# Redesigning a minibinder for a JAB domain-containing protein

The target is a JAB domain-containing protein: MKLIDTPIKLNFLKLITRLSLLNNCEICGLGVKNSLFFLKNIAPDKKTGFLVDPIDYFGIFNKSKIDFCFHSHPEGSCNPSSMDIEMSQNALIDFLIFSVRDKKFSLYNPVREETIYFSI

The starting minibinder: DEELNRRIKDFLKFFLSQFLYQVEKKGLSVDTAIKIIKRLIEAVEEAGKMRPKLRKYIEIAIELLKKLLEMLELREGKKPPDKPRLKLRRR

Folding the sequences together gives this model.
């Protein structure tokens, strides 16, 4: 276990890990202060991409400040793609990525433009 | 209110960049994107009715979504429409 200071609650990380391991496809969702929302992935190719249903996103966005967006990579590393970085920077929210293959997380912070890597 | 405007812009930037990427790189059909944007416009309009304080920002959001919809419809219009034909698939 890596001893790292992350702003994301351990129970959120454990739940994301469990649900990702139970899925063959990318899962995705949003973190808000004290809540974790698993949202429908409506991408046409869910094994290699995610697209959050914008109705679900808007419903949470309309009520709350979103702290992070998360998604899983079933077969790839947790490195943020250029698109992940662009979306994070556009929304000014952290992107949390879990690699099912490697059982590792990355967290990209768009304000500091830094990625940290960790495991639980 | 300036924070609310920024939040609306951030929401639109996140959504628009993801949709364009999915259409261009990941196989999201233009027709499906159009249907989703139309549903989102309806949801945003309904939220504006329920939250008058956000109405100004909702109107801006709807205008931008309608511009995206117009862009997507032009892309779809480069494929032959399913008109009867006047027959002319070769117009």
């Amino acid at each position: 276990m890596k001893l790292i200071d992350t702003p994301i609650k351990l129970n959120f990380l454990k739940l994301i890990t469990r649900l990702s391991l139970l899925n063959n496809c990318e899962i995705c969702g949003l973190g808000v202060k004290n809540s974790l929302f698993f949202l429908k992935n409506i991408a046409p190719d869910k094994k290699t991409g995610f697209l959050v249903d914008p109705i679900d996103y808007f419903g949470i966005f309309n009520k709350s400040k979103i702290d992070f967006c998360f998604h899983s990579h079933p077969e790839g590393s947790c490195n943020p793609s250029s698109m992940d970085i662009e979306m994070s920077q556009n929304a000014l929210i952290d992107f949390l990525i879990f690699s099912v293959r490697d059982k590792k997380f990355s967290l990209y912070n768009p304000v500091r433009e830094e990625t940290i890597y960790f495991s639980i | 209110d300036e924070e609310l405007n920024r939040r609306i812009k951030d929401f639109l930037k996140f959504f628009l960049s993801q949709f364009l990427y999915q259409v261009e790189k990941k196989g999201l059909s233009v027709d499906t994107a159009i249907k989703i944007i139309k549903r989102l416009i309806e949801a945003v309009e309904e939220a504006g009715k329920m939250r008058p304080k956000l109405r100004k920002y909702i109107e801006i959001a709807i205008e931008l979504l309608k511009k995206l919809l117009e862009m997507l419809e032009l892309r779809e219009g480069k494929k032959p429409p399913d008109k009867p034909r006047l027959k002319l698939r070769r117009r």

Every structure and binding outcome here is a computed prediction, with no laboratory measurement behind it.

## Lys13→Phe + Arg39→Ile + Leu54→Glu

Binder Lys13 rests on target Asn90, Arg39 forms a salt bridge with target Asp53 and touches Ile55, and Leu54 has no stable partner. Do these replacements improve the binder?

It appears not; predicted binding worsens sharply, and no reliable complex emerges. Losing the salt bridge may contribute, but the effects cannot be separated.

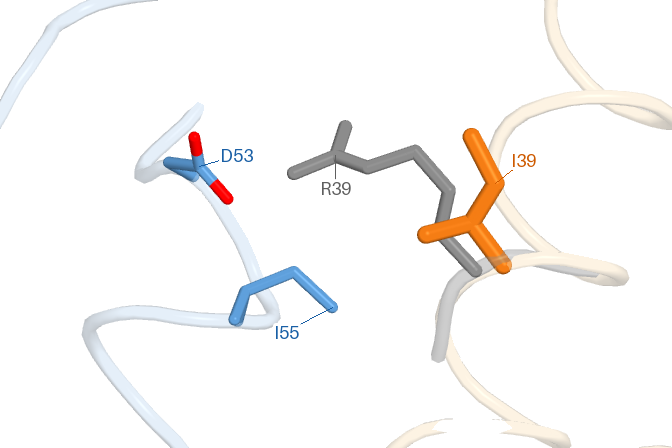
Arg39→Ile beside target Asp53 and Ile55, with the old side chain gray, the new one orange and target residues blue. Each close-up shows one of several predicted models, with close polar atoms joined by dashes; only those that persist from model to model count as bonds in the text.

## Phe14→Tyr + Gly27→Ala + Leu54→Phe

Binder Phe14 nestles among target Tyr57, Met87, Ala91 and Phe95, Gly27 grazes target Pro44, and Leu54 makes no lasting contact. Does this mutant undermine the best design so far?

Yes, severely, in the prediction, which finds no convincing bound arrangement. One possible cause is the cost of burying a hydroxyl in a greasy pocket.

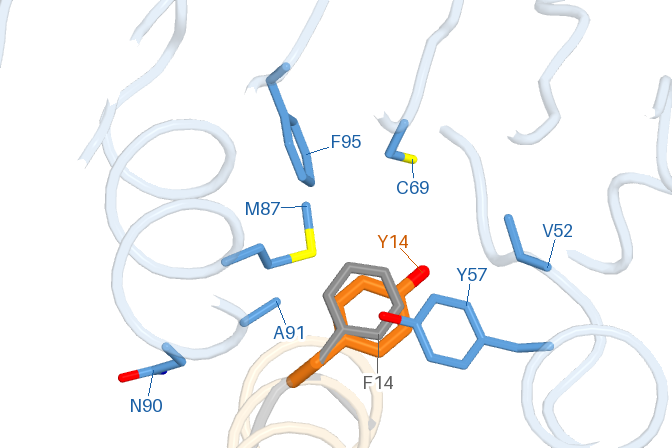
Phe14→Tyr among target Tyr57, Met87, Ala91 and Phe95.

## Lys13→Leu + Leu28→Thr + Leu54→Tyr

Binder Lys13 meets target Asn90, the loop residue Leu28 meets target Pro44, and Leu54 has no steady partner. Would switching to this mutant help?

No, it is a predicted setback. Leu13 keeps its contact and Tyr54 brushes the target, but Thr28 lets go of Pro44, and binder Gln22 loses its hydrogen bond to target Phe50. Such losses may outweigh the packing gained elsewhere.

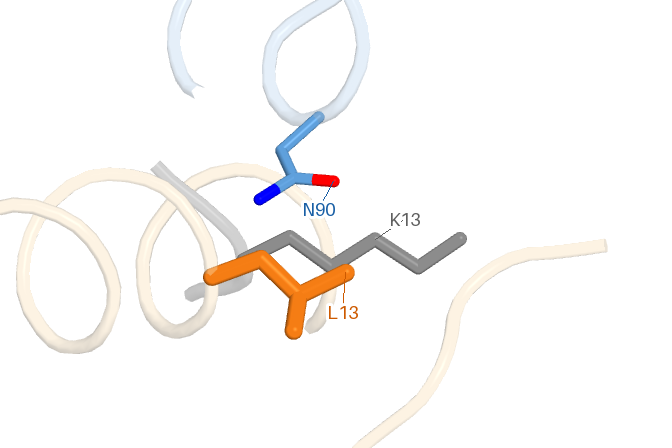
Lys13→Leu beside target Asn90.

## Ile8→Phe + Gln18→Val + Tyr21→Ile

Along the binder's first helix, Ile8 touches target Phe61 and Tyr21 touches target Met83. Binder Gln18 hydrogen-bonds to the target's Phe50 backbone and lies against Leu51 and Met87. How does this mutant compare?

It probably falls far short, with no dependable binding mode. The β-branched valine and isoleucine may suit this helix poorly.

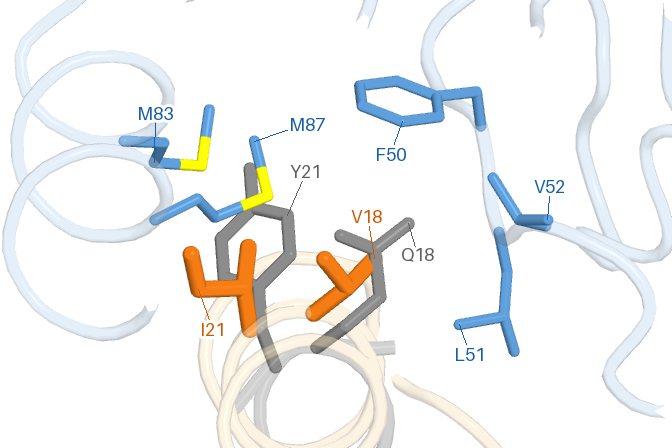
Gln18→Val + Tyr21→Ile near target Phe50, Leu51, Met83 and Met87.

## Phe15→Leu

Binder Phe15 leans on target Pro54. Is leucine an improvement?

Apparently not; predicted binding is much worse, and the binder cannot be placed reliably. A flat aromatic ring probably fits against proline better than a branched chain does.

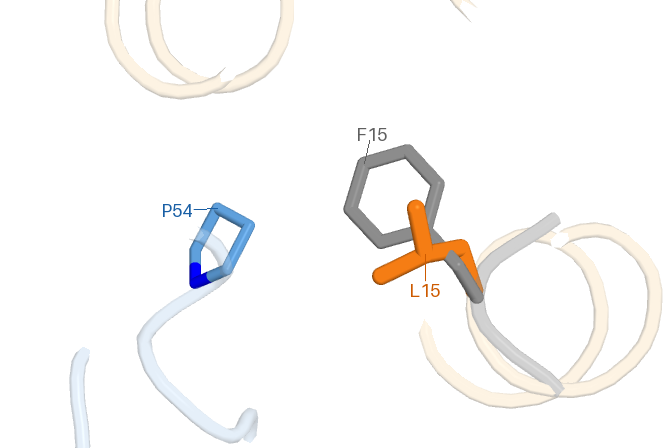
Phe15→Leu beside target Pro54.

## Asp10→Glu

Binder Asp10 sits against target Ala91. Does lengthening it undermine the design?

No, it is predicted to keep pace. Glu10 also reaches target Leu92, but without an evident benefit, so aspartate stays.

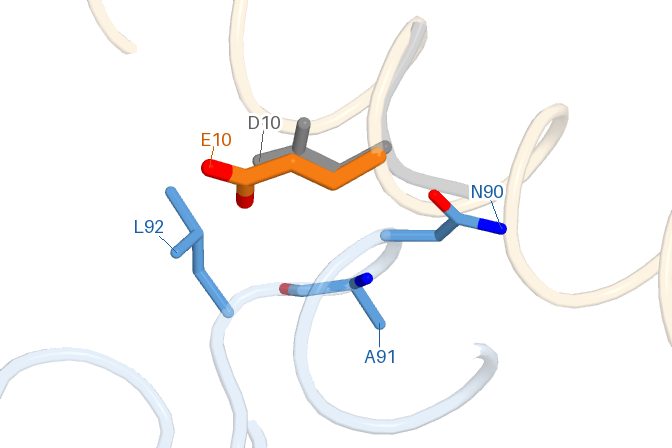
Asp10→Glu near target Asn90, Ala91 and Leu92.

## Lys13→Arg

Binder Lys13 lies against target Asn90. Would arginine make a better binder?

No, the prediction is a lateral move, and lysine stays. Arg13 keeps the same charge and the same partner, which may explain the tie.

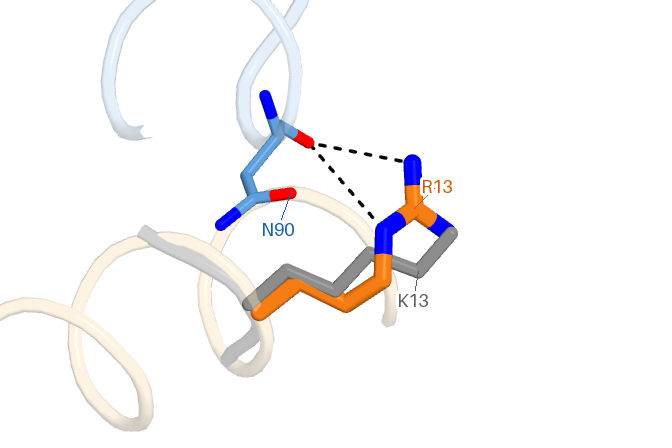
Lys13→Arg beside target Asn90.

## Leu40→Trp + Val44→Ile + Ala47→Thr

On the binder's second helix, Leu40 covers target Pro54 and Ile55, while Val44 and Ala47 meet target Phe58. How does enlarging all three affect the design?

It probably underperforms badly, and no trustworthy complex forms. The added bulk may crowd a closely fitting surface.

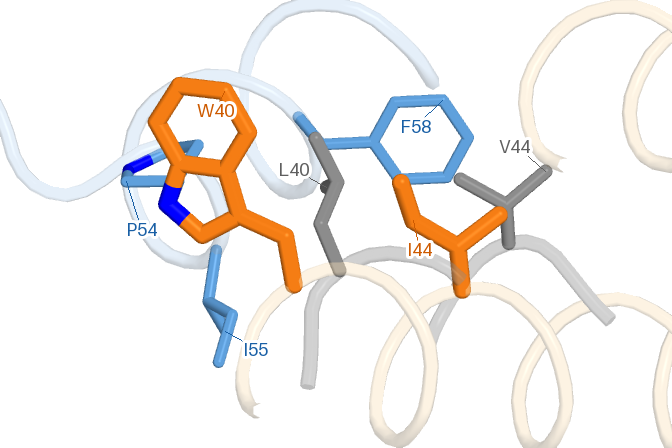
Leu40→Trp + Val44→Ile against target Pro54, Ile55 and Phe58.

## Arg7→Ser

Binder Arg7 rests on target Phe61 and hydrogen-bonds to the target backbone at Phe61 and Ser64. Does serine improve matters?

It appears not; predicted binding is about the same, and arginine stays. Ser7 still touches Phe61 but lacks the hydrogen bonds, suggesting they are dispensable.

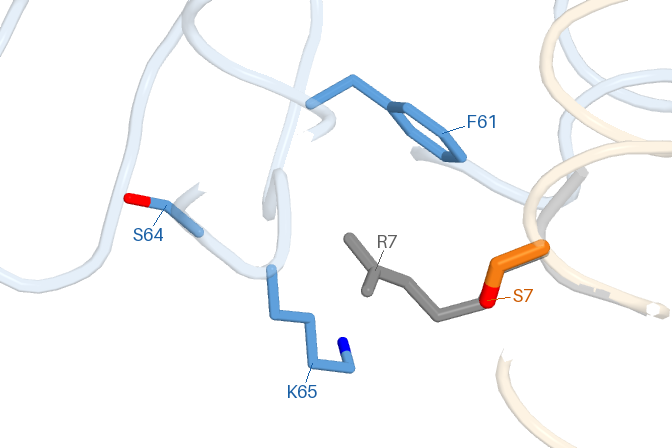
Arg7→Ser near target Phe61, Ser64 and Lys65.

## Phe11→Tyr

Binder Phe11 faces the target's aromatic cluster of Tyr57, Phe58 and Phe61. Does adding a hydroxyl undermine that fit?

Yes, predicted binding weakens, and the binder's placement becomes uncertain. This largely nonpolar site may leave the hydroxyl without a partner.

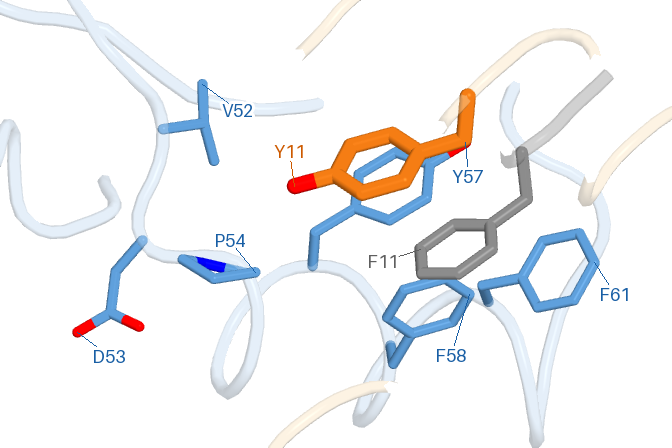
Phe11→Tyr near target Tyr57, Phe58 and Phe61.

## Gln18→Met

Binder Gln18 hydrogen-bonds to the target's Phe50 backbone and touches Leu51 and Met87. Would methionine be a step up?

No, it is a sideways step in the prediction and is not kept. Met18 lies against the same residues, and its nonpolar packing may offset the lost hydrogen bond.

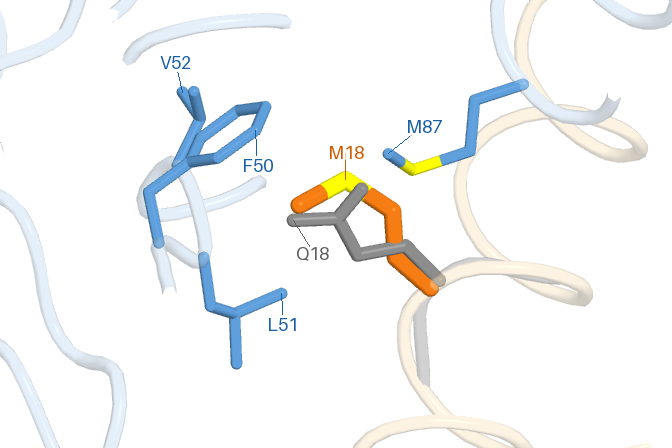
Gln18→Met among target Phe50, Leu51 and Met87.

## Phe11→Met

The best design so far is still the original, with Phe11 against target Tyr57, Phe58 and Phe61. How does methionine compare?

It probably outperforms phenylalanine, and it is carried forward. Met11 has the same partners, so the contacts alone do not explain the gain. A flexible, nonpolar chain may settle among the rings more easily than phenylalanine or tyrosine.

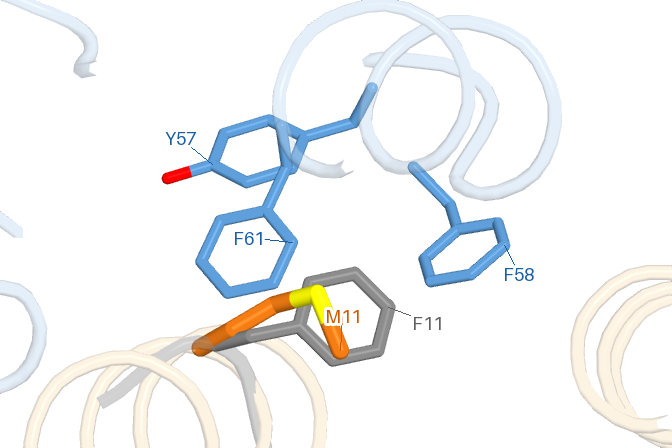
Phe11→Met against target Tyr57, Phe58 and Phe61.

## Gln18→Arg

Binder Gln18 still bonds to the target's Phe50 backbone, beside Leu51 and Met87. Is the Met11 design improved by arginine here?

It appears not; predicted binding drops steeply. Arg18 abandons those partners for target Met83, and binder Lys26 loses a hydrogen bond to target Thr48. Since methionine manages without the Phe50 bond, charge, size or lost packing is the likelier problem.

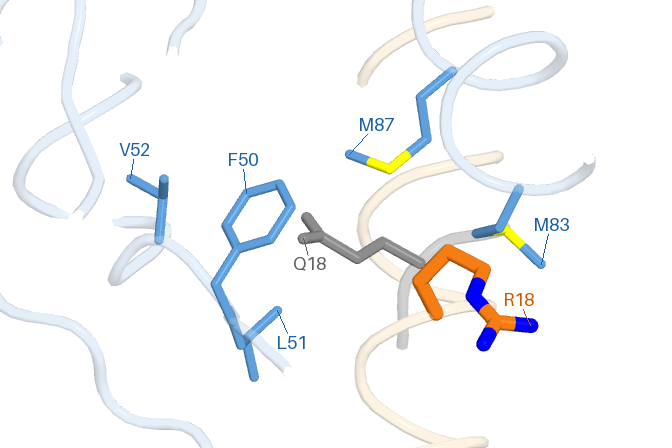
Gln18→Arg near target Phe50, Leu51, Met83 and Met87.

## Glu3→Asp + Phe15→Tyr + Gln22→Asn

Binder Glu3 has no stable contact, and Phe15 now touches target Pro54 and Tyr57. Binder Gln22 bonds to the target's Phe50 backbone and touches Leu51. Does this mutant undermine what already works?

No, it is predicted to build on it, and all three replacements are kept. Tyr15 retains its partners, reaches target Leu51 and hydrogen-bonds to the target's Val52 backbone. Asn22 keeps glutamine's contacts and adds target Pro44. The new hydrogen bond is a plausible contributor, though it is not tested alone.

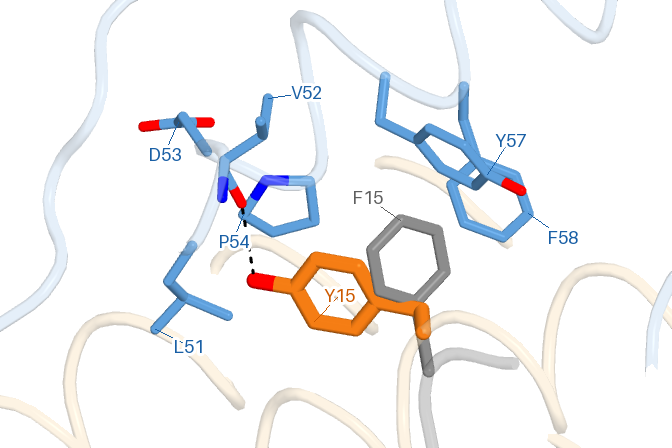
Phe15→Tyr near target Leu51, Val52, Pro54 and Tyr57.

## Arg7→Leu + Leu28→Ser + Glu42→Ile

Binder Arg7, Leu28 and Glu42 touch target Phe61, Pro44 and Ile55, respectively. Would this mutant improve on the best design so far?

No, it is a large predicted setback, with no credible bound structure. Serine may be too small and polar to cover Pro44, as threonine may be, but both come with other replacements.

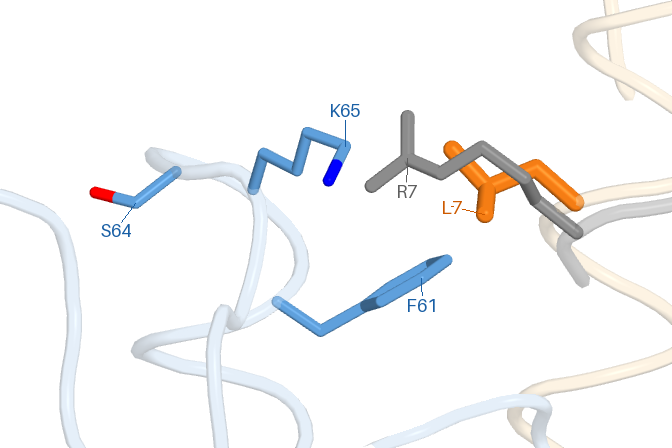
Arg7→Leu near target Phe61, Ser64 and Lys65.

## Tyr15→Leu

Binder Tyr15 contacts target Leu51, Pro54 and Tyr57 and bonds to the Val52 backbone. How does leucine fare against it?

It probably underperforms. Leu15 holds only Pro54, and although binder Phe19 regains some packing, that apparently cannot replace the ring and its hydrogen bond.

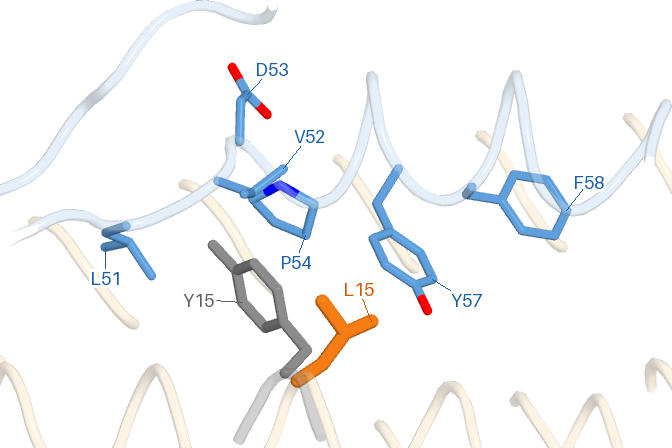
Tyr15→Leu near target Leu51, Val52, Pro54 and Tyr57.

## Lys13→Arg + Gln18→Asn + Ala47→Val

Binder Lys13 touches target Asn90, Gln18 engages target Phe50, Leu51 and Met87, and Ala47 now skims target Asn62. Is the binder improved by these replacements?

It appears so; predicted binding improves, and all three are carried forward. Arg13 hydrogen-bonds to Asn90 through both side chain and backbone. Asn18 keeps the Phe50 bond and the Met87 contact, while Val47 only grazes the target. Arginine alone made no difference earlier, so its new bonds may depend on the surrounding changes.

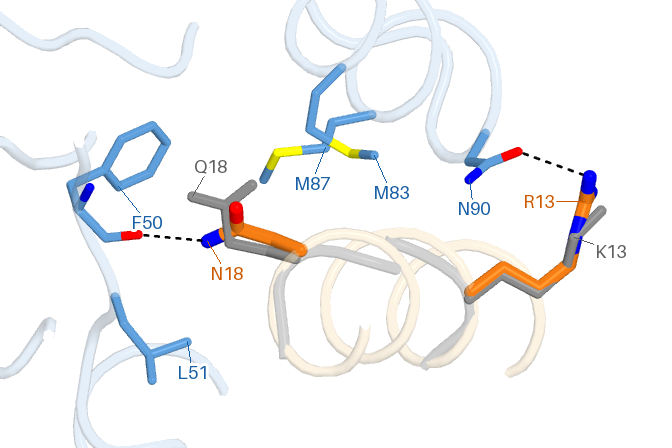
Gln18→Asn + Lys13→Arg near target Phe50, Met87 and Asn90.

## Asp10→His + Ser17→Gly + Ile36→Met

Binder Asp10 brushes target Asn90 and Ala91, Ser17 hydrogen-bonds to target Asn90, and Ile36 covers target Ile42 and Pro54. Does this mutant undermine the best design so far?

Yes, predicted binding suffers greatly. His10 gains contacts, but Gly17 and the Arg13 backbone no longer bond to Asn90, and Met36 trades Pro54 for target Leu51. Glycine may also loosen the helix.

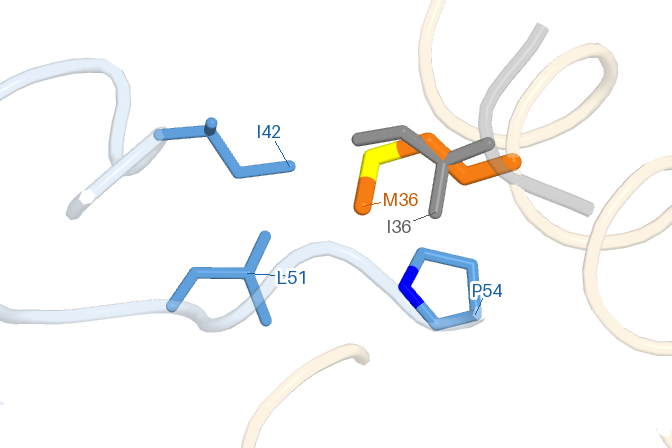
Ile36→Met near target Ile42, Leu51 and Pro54.

## The resulting design

The overall best carries Glu3→Asp + Phe11→Met + Lys13→Arg + Phe15→Tyr + Gln18→Asn + Gln22→Asn + Ala47→Val. It is predicted to bind far better than the start, through a confidently modelled interface.

Its sequence: DEDLNRRIKDMLRFYLSNFLYNVEKKGLSVDTAIKIIKRLIEAVEEVGKMRPKLRKYIEIAIELLKKLLEMLELREGKKPPDKPRLKLRRR

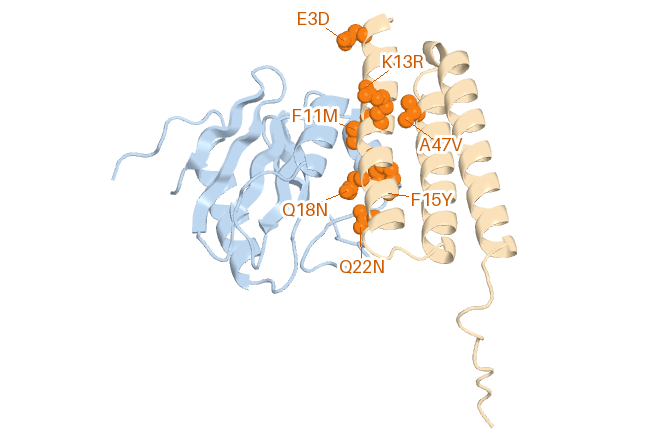
The final complex, with the target pale blue, the binder pale orange and side chains that differ from the start as orange spheres.

## What this target wants

The predictions favor a hydrophobic center on the binder's first helix. Flexible Met11 suits target Tyr57, Phe58 and Phe61, while Phe14 fills the pocket around target Met87 and Phe95. Position 15 prefers an aromatic ring over target Pro54, with tyrosine also reaching the Val52 backbone. Single replacements make positions 11 and 15 the best-supported preferences.

Around that center, the favored design offers hydrogen bonds: Arg13 and Ser17 to target Asn90, and Asn18 and Asn22 to the target's Phe50 backbone. It also retains nonpolar Leu28, Ile36 and Leu40, and the Arg39 salt bridge to target Asp53, though none of these four is tested alone.

The predictions disfavor tyrosine at binder position 11, leucine at 15 and arginine at 18. Combined mutants warn more tentatively against a hydroxyl at 14, glycine at 17, small polar residues at 28 and extra bulk at 40 and 44.